# Mutating a nanobody against an Acinetobacter DUF6527 protein

The surface this nanobody covers is a stretch of strands and neighboring loops, where aromatic side chains lie among acidic and basic ones. It belongs to a DUF6527 family protein from Acinetobacter, and the sequence used may be just one domain of it.

Target: MKVQDFDGWYEHKCPGCNELHFIAVDEPFENGQQWTFNRDVNKPTFSPSINIVGKCHYFIKDGFIQYCSDSKHELAGQTIELPDMG

Starting nanobody: EVQLQASGGGLVQAGGSLRLSCAASGRKSNIRFIAWFRQAPGKEREFVTAITIKTGSTSYTDSVKGRFTISRDNAKNTVYLEMNSLKPEDTAVYYCATFKRRYGPIGLSDDEMDYWGQGTQVTVSS

Modelled complex:
């Protein structure tokens, strides 16, 4: 699986940041932000984009992570397959 | 303000086990999770594992999966890290941490944490 439930937030590996990131799905973040999720843990799609300001900005579609060019790492502007959570 | 205290480190032979504790005190309103980080000499501090306080959901970095188990005792405001099958590579100062601000998407990294406990040394000899 490429994403895993973490108490209503879904986590995934981010190859660009070399860390795990959260996306609020079943529980919102403190500011009320929440994402839609297609419920496919093997080919996940979340909407809208995920923006960790000043660090990482991307879309997750069909099991791929599509980095926006304003991401602050070497994979900015690239699209790669999400790694498995292990 | 939240205060975290990590303890339980020590010297152990490779293949051995240790149990670390992270006790939370102070004004603990709505800590969502506690995470463990470790820092080996000359290395960056890295994420190890985390547990949510409310539901007990867990996350692990790949290098410790199957060997480390995080758990919680909410009555004692304490999180435990049981470390089994220890390797020399696990030698590090171990820290527990959390954050108070939960605005927007976040990562499990040391720069996202606001509150840090003092570390506890774990040394694994070959």
């Amino acid at each position: 699986m490429k994403v895993q439930d973490f108490d209503g937030w879904y986590e995934h590996k981010c190859p660009g940041c070399n860390e795990l990131h959260f996306i609020a799905v079943d529980e919102p973040f403190e500011n009320g932000q929440q994402w839609t999720f297609n419920r496919d843990v093997n080919k996940p799609t979340f909407s809208p984009s995920i923006n960790i300001v000043g660090k990482c900005h991307y879309f997750i579609k069909d099991g791929f992570i599509q980095y926006c060019s304003d991401s602050k790492h070497e994979l900015a502007g690239q699209t790669i397959e999400l790694p498995d959570m292990g | 303000e939240v205060q975290l205290q990590a303890s339980g480190g020590g010297l152990v032979q490779a293949g051995g086990s240790l149990r670390l504790s992270c006790a939370a005190s102070g004004r603990k309103s709505n800590i969502r999770f506690i995470a463990w980080f470790r820092q080996a000499p000359g290395k960056e501090r890295e994420f190890v594992t985390a547990i949510t306080i409310k539901t007990g959901s867990t996350s692990y970095t790949d290098s410790v999966k199957g060997r480390f188990t995080i758990s919680r005792d909410n009555a004692k405001n304490t999180v435990y890290l049981e470390m089994n099958s220890l390797k020399p590579e696990d030698t590090a100062v171990y820290y527990c941490a959390t954050f108070k601000r939960r605005y927007g998407p976040i990562g499990l990294s040391d720069d996202e944490m606001d509150y840090w406990g003092q570390g506890t040394q774990v040394t694994v000899s070959s």

Every structure and binding effect here is computed, and none is measured. Each candidate is built from the template, the best design so far, and compared with it. Mutated positions always belong to the binder, and numbering runs sequentially along each chain, without an antibody scheme.

## R to K at position 32, A to P at 50, E to L at 112

In the binder's CDR1, R32 hydrogen-bonds to the backbone of target D7 and rests against target W9. A50 in CDR2 grazes target F6, and E112 in CDR3 forms a salt bridge with target K55.

Together, the mutations are expected to reduce affinity. The lysine keeps the arginine's contacts and pairs with target E27, and the proline meets F6, but the leucine finds no steady partner. The binder's T55 and S57 also lose hydrogen bonds to D7. These losses may outweigh the gains, though no single mutation can be blamed.

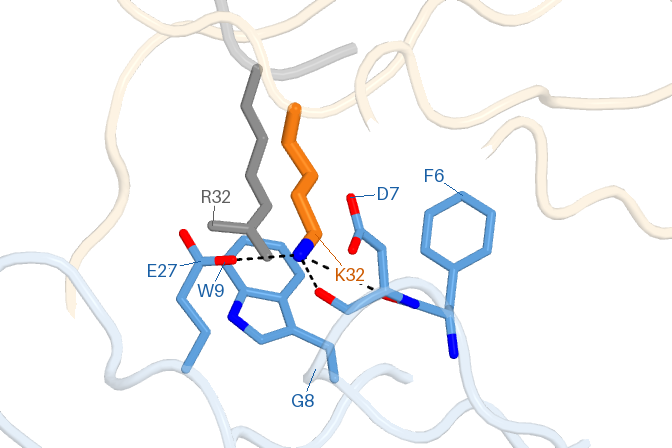
R to K at position 32 near target D7, W9 and E27, with the old side chain gray, the new one orange and target residues blue. Each close-up shows one of several predicted models, with close polar atoms joined by dashes; the text follows the consensus of the predictions, so the two can differ.

## R to Y at position 32

Here an aromatic ring alone replaces the arginine that touches target D7 and W9. The candidate is expected to have lower affinity. Tyrosine hydrogen-bonds to target E30 but gives up both original contacts, apparently a poor trade.

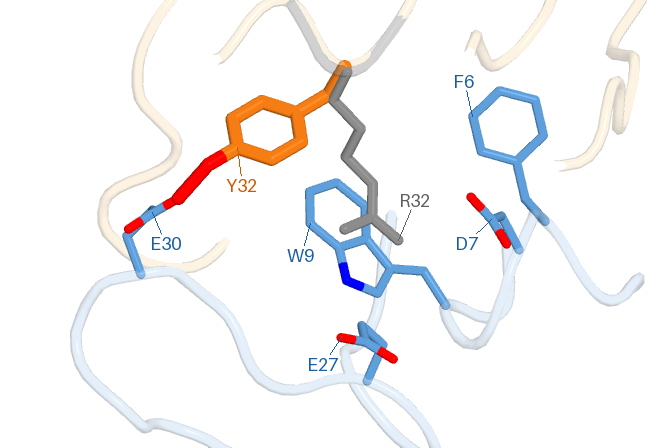
R to Y at position 32, with target D7, W9, E27 and E30.

## G to A at position 107

The binder's G107, in CDR3, lies at the edge of contact with target E19, L20, H21 and I52. Adding a methyl group is expected to leave affinity about the same. Alanine sits against E19, so there seems to be room for a small side chain, but little reward for a nonpolar one. The template keeps its glycine.

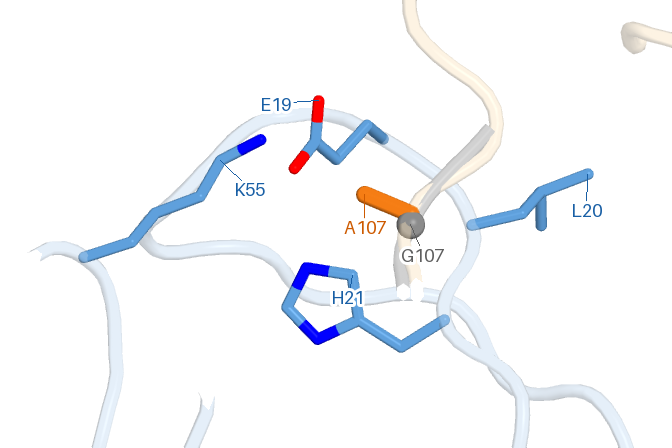
G to A at position 107, beside target E19, L20 and H21.

## F to D at position 33

The binder's F33, in CDR1, lies against the ring of target F6. With aspartate, affinity is expected to fall sharply. No reliable bound arrangement emerges, plausibly because a charge is a poor substitute for an aromatic partner at this hydrophobic spot.

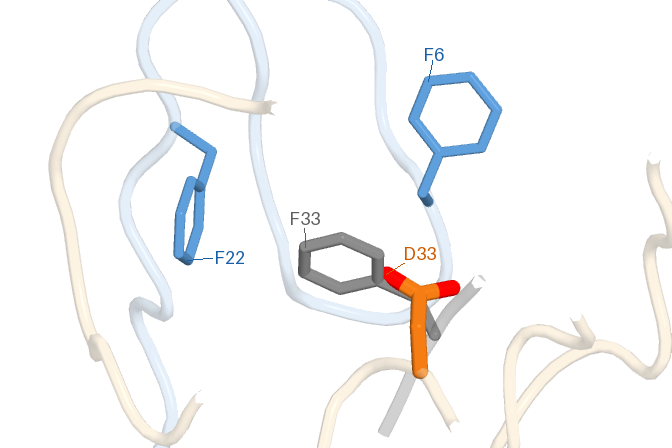
F to D at position 33, with target F6 and F22.

## R to L at position 32

Leucine offers a purely hydrocarbon alternative to the arginine at target D7 and W9. It is expected to reduce affinity. The W9 contact survives, but both this position and the binder's S57 lose their hydrogen bonds to the D7 backbone. Taken with tyrosine, this suggests that arginine's long arm and polar tip are useful in combination.

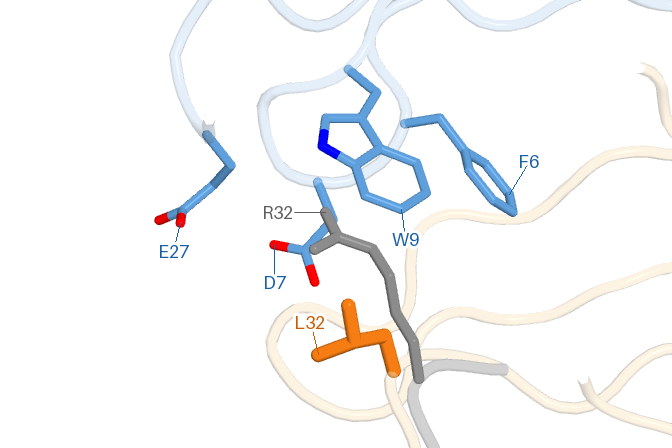
R to L at position 32, with target D7, W9 and E27.

## Y to F at position 103

The binder's Y103, in CDR3, leans on target N31. Removing its hydroxyl is expected to make little difference to affinity. Phenylalanine touches target E30 and N31 and adds a backbone hydrogen bond to N31, while the binder's S57 loses its bond to target D7. The hydroxyl looks dispensable, but the template is unchanged.

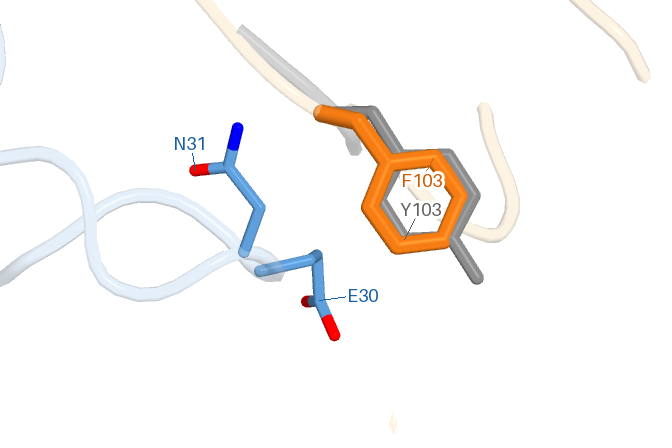
Y to F at position 103, next to target E30 and N31.

## A to L at position 50

The alanine in CDR2 only just reaches target F6. Enlarging it to leucine is expected to reduce affinity greatly. The complex cannot be modelled with confidence, and crowding is a likely cause: a light contact need not mean there is space to fill.

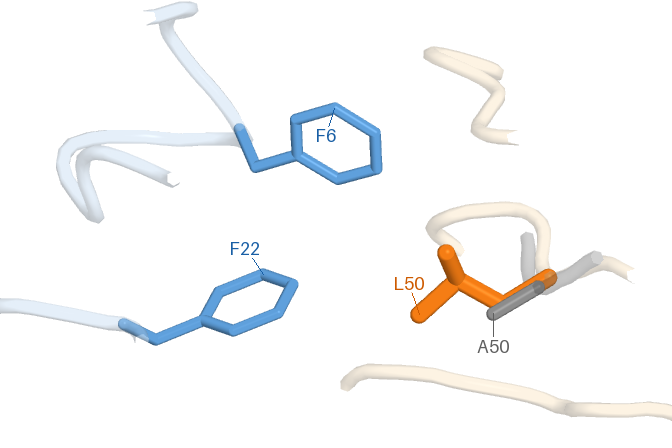
A to L at position 50, with target F6 and F22.

## R to P at position 102

The binder's R102, in CDR3, makes only glancing contact with target F29 and E30. No real change in affinity is expected from proline. Its ring meets target W9, its backbone bonds to that of E30, and the binder's Y103 gains backbone hydrogen bonds to target N31. The contacts do not explain why these additions bring no benefit, and arginine stays.

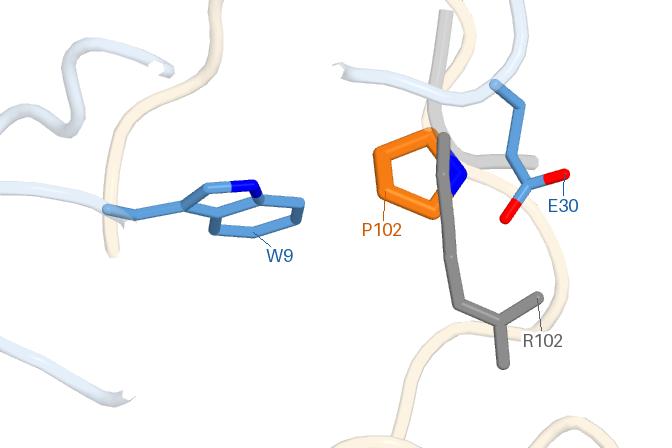
R to P at position 102, with target W9 and E30.

## S to G at position 59

In CDR2, the binder's S59 sits against target F6 and hydrogen-bonds to target E11. A large drop in affinity is expected with glycine. There is no dependable model of the complex, but losing the side chain would remove the hydroxyl that serves E11 and might loosen the strand.

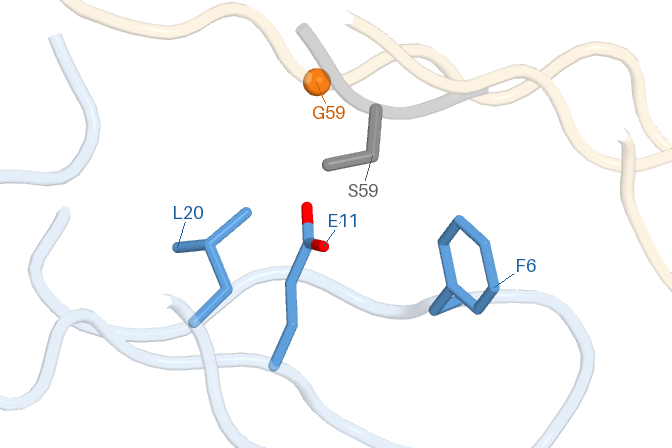
S to G at position 59, with target F6, E11 and L20.

## S to K at position 59

The same serine, between target F6 and E11, now becomes long and positively charged. This too is expected to reduce affinity severely. Lysine could in principle pair with E11, yet no convincing complex forms. The site probably needs a group that is both polar and small.

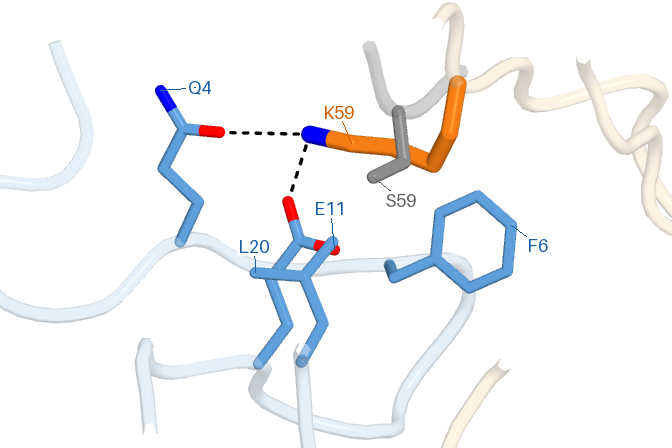
S to K at position 59, with target Q4, F6, E11 and L20.

## T to K at position 52, I to V at 106, S to K at 109

The binder's T52, in CDR2, touches target F6 and D7. In CDR3, I106 lies against target F22 and pairs with its backbone, while S109 hydrogen-bonds to target E19 and K55.

The combination is expected to lower affinity. Its placement on the target is uncertain, so the cause is too. A lysine might crowd F6 or repel K55, and valine offers F22 less surface.

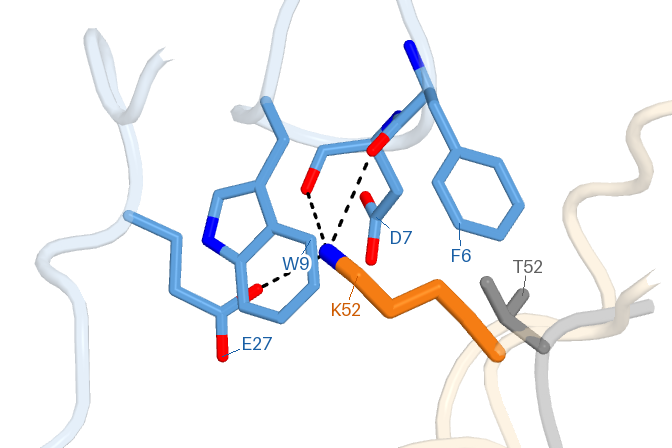
T to K at position 52, with target F6, D7, W9 and E27.

## I to F at position 106

This time the isoleucine on target F22 changes alone, to an aromatic residue. The mutation is expected to enhance affinity, and the candidate becomes the template.

Phenylalanine keeps the backbone hydrogen bond and touches target W9 and F29 as well as F22. The broader ring probably fills this aromatic cluster better. Nearby, the binder's R102 settles against F29, though its L108 loses side-chain packing with target L20.

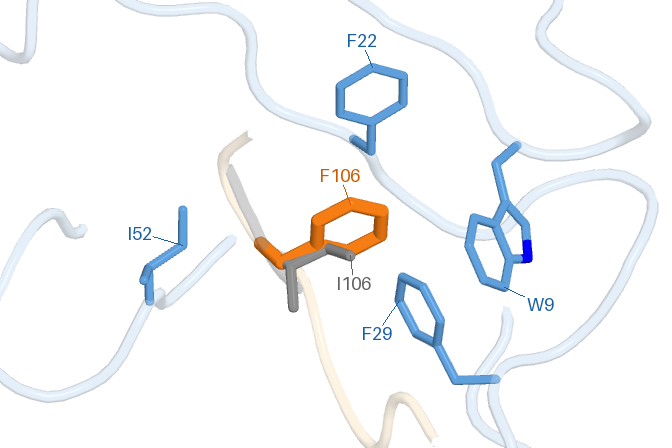
I to F at position 106, among target W9, F22, F29 and I52.

## R to D at position 32, F to L at 106, S to Y at 109

In this template, the binder's R32 contacts target D7, W9 and E27, and F106 spans target W9, F22 and F29. S109 only brushes target E19 and K55.

Affinity is expected to be much lower for this candidate. Aspartate has no stable contact and brings negative charge to an acidic area, while leucine no longer reaches F29. Tyrosine spreads over target C17, E19, H21, I52 and K55, hydrogen-bonding to H21. Its own effect cannot be separated out, but a busy new contact evidently does not rescue the set.

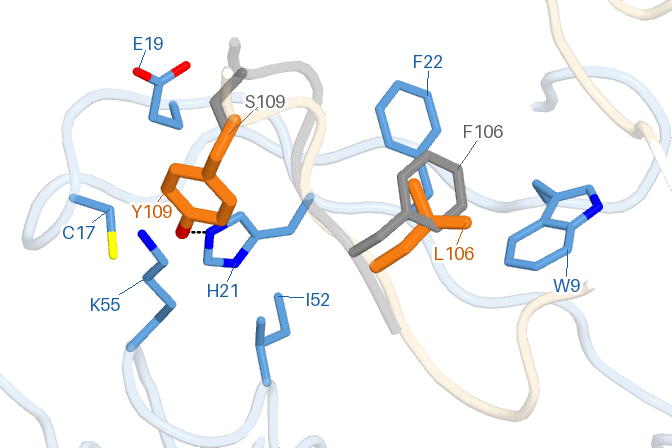
F to L at position 106 and S to Y at position 109, with target W9, E19, H21, F22 and K55.

## G to S at position 107

The glycine that skims target E19, L20, H21 and I52 now receives a small polar side chain. Serine is expected to enhance affinity and is carried forward. It touches E19, as alanine did, and also hydrogen-bonds to it. The hydroxyl is the likely difference, although alanine was tried on an earlier template.

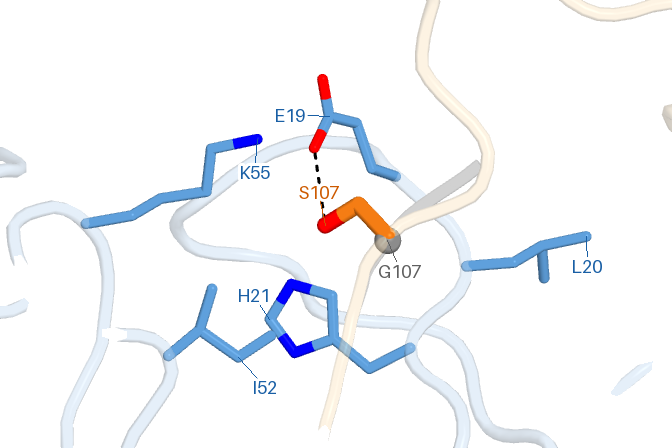
G to S at position 107, with target E19, L20, H21 and K55.

## K to R at position 54

The binder's K54, in CDR2, hardly reaches target D7 and E27. With arginine, affinity is expected to hold roughly steady. Salt bridges form to both acids, but such pairs may gain little when they must compete with water. The template retains lysine.

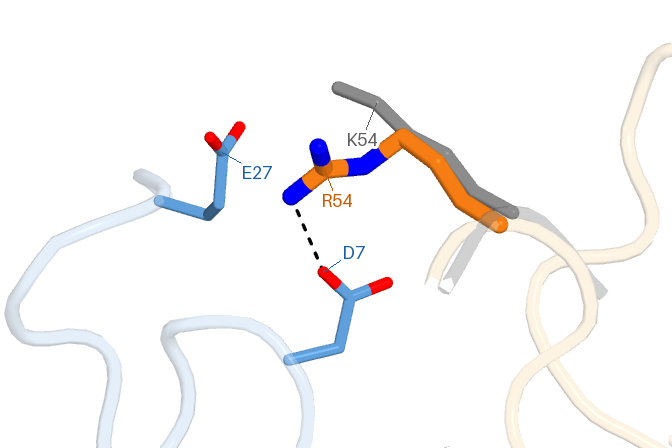
K to R at position 54, with target D7 and E27.

## R to P at position 102, on the updated template

The binder's R102 now rests on target F29 and shares a backbone hydrogen bond with target E30. In this setting, proline is expected to reduce affinity.

It preserves both contacts and adds target W9, but the binder's F99 loses its hold on W9. Proline may disturb a loop that has settled around the phenylalanine at 106, which would explain why it was tolerated before.

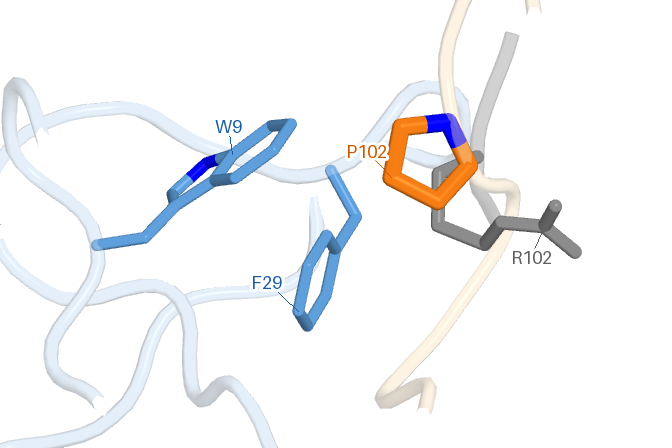
R to P at position 102, with target W9 and F29.

## T to S at position 52, G to R at 104, L to M at 108

The binder's T52 touches target F6 and D7, and G104 in CDR3 lightly meets target F29 and Q33. L108, also in CDR3, bonds backbone to backbone with target L20 and lies against target F22.

Higher affinity is expected, and all three mutations enter the template. Serine adds a hydrogen bond to D7, arginine reaches target V53, and methionine keeps the leucine's contacts. The binder's K54 also pairs with target E27. The new contacts may contribute, but the credit belongs to the group.

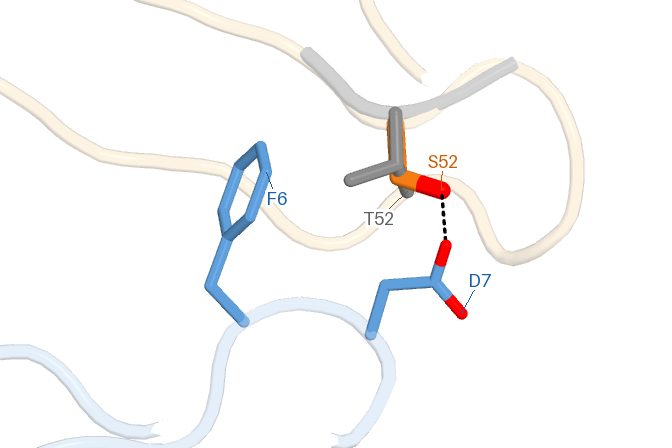
T to S at position 52, beside target F6 and D7.

## M to V at position 108

The binder's methionine lies on target F22, its backbone bonded to target L20. Valine is expected to cause a steep loss of affinity. Both contacts remain, so they do not account for the result. One possibility is that a short side chain, branched next to the backbone, fits less well than leucine or methionine.

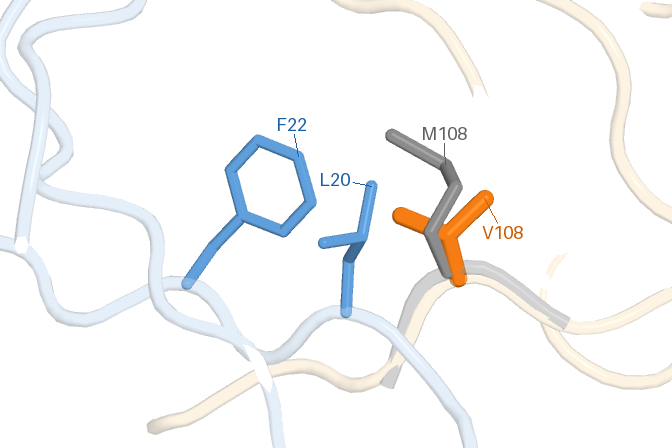
M to V at position 108, with target L20 and F22.

## S to R at position 59, R to Y at 104, S to T at 109

The binder's S59 contacts target F6 and E11, R104 rests on target V53, and S109 hydrogen-bonds to target K55.

This candidate is expected to reduce affinity substantially. Arginine forms a salt bridge with E11 and bonds to the backbone of target D5, tyrosine lies on target F29 instead of V53, and threonine keeps the K55 bond. Meanwhile the binder's F47 and A50 lose contact with target L20 and F6, respectively. Bulk at 59 may push these surfaces apart, consistent with the lysine result, but the mutations are not separated here.

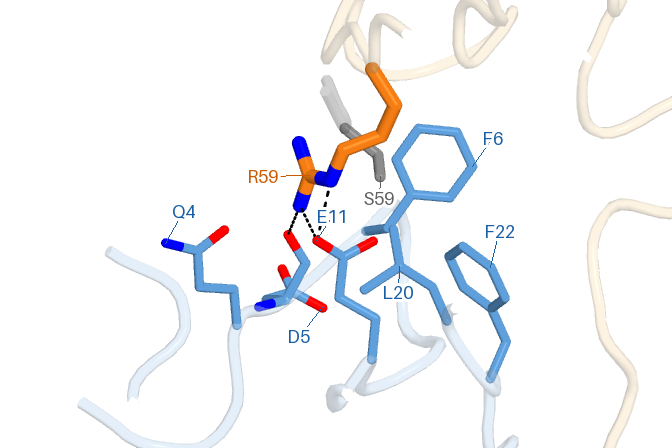
S to R at position 59, with target D5, F6, E11 and L20.

## The resulting design

The best design carries T to S at position 52, G to R at 104, I to F at 106, G to S at 107 and L to M at 108. It is expected to have much higher affinity than the starting nanobody, and its interface is modelled with confidence.

Final nanobody: EVQLQASGGGLVQAGGSLRLSCAASGRKSNIRFIAWFRQAPGKEREFVTAISIKTGSTSYTDSVKGRFTISRDNAKNTVYLEMNSLKPEDTAVYYCATFKRRYRPFSMSDDEMDYWGQGTQVTVSS

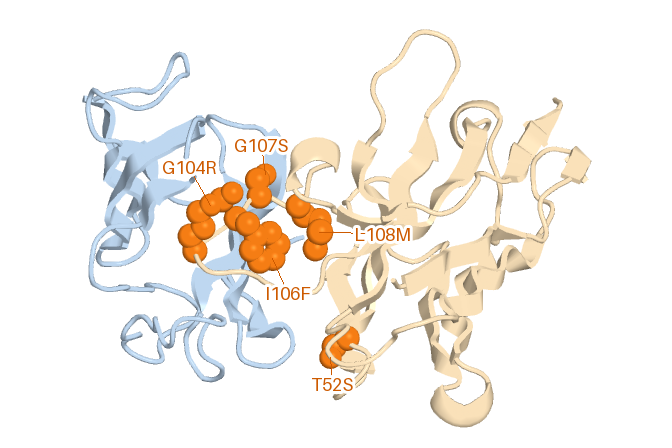
The whole final complex, with the target pale blue, the binder pale orange and side chains that differ from the start as orange spheres.

## What this target wants

Around target F6, the predictions favor a close fit from the binder: an aromatic ring at position 33, a small residue at 50, and serine at 59 to hydrogen-bond with target E11. Serine at 52 reaches target D7, though it was only tried in combination. Arginine at 32, beside target W9 and acidic loop residues, is preferred to tyrosine or leucine.

In CDR3, the predictions favor phenylalanine at 106 among target W9, F22 and F29, a small hydroxyl at 107 for target E19, and methionine or leucine at 108. The backbones at 106 and 108 pair with target F22 and L20, while the binder's S109 and D111 engage target K55.

The changes to avoid, by these predictions, are aspartate at 33, bulk at 50, glycine or a long basic side chain at 59, valine at 108, and proline at 102 in the improved loop. Extra contacts alone do not guarantee higher predicted affinity, so the favored side chains are those that fit the space while preserving their neighbors' contacts.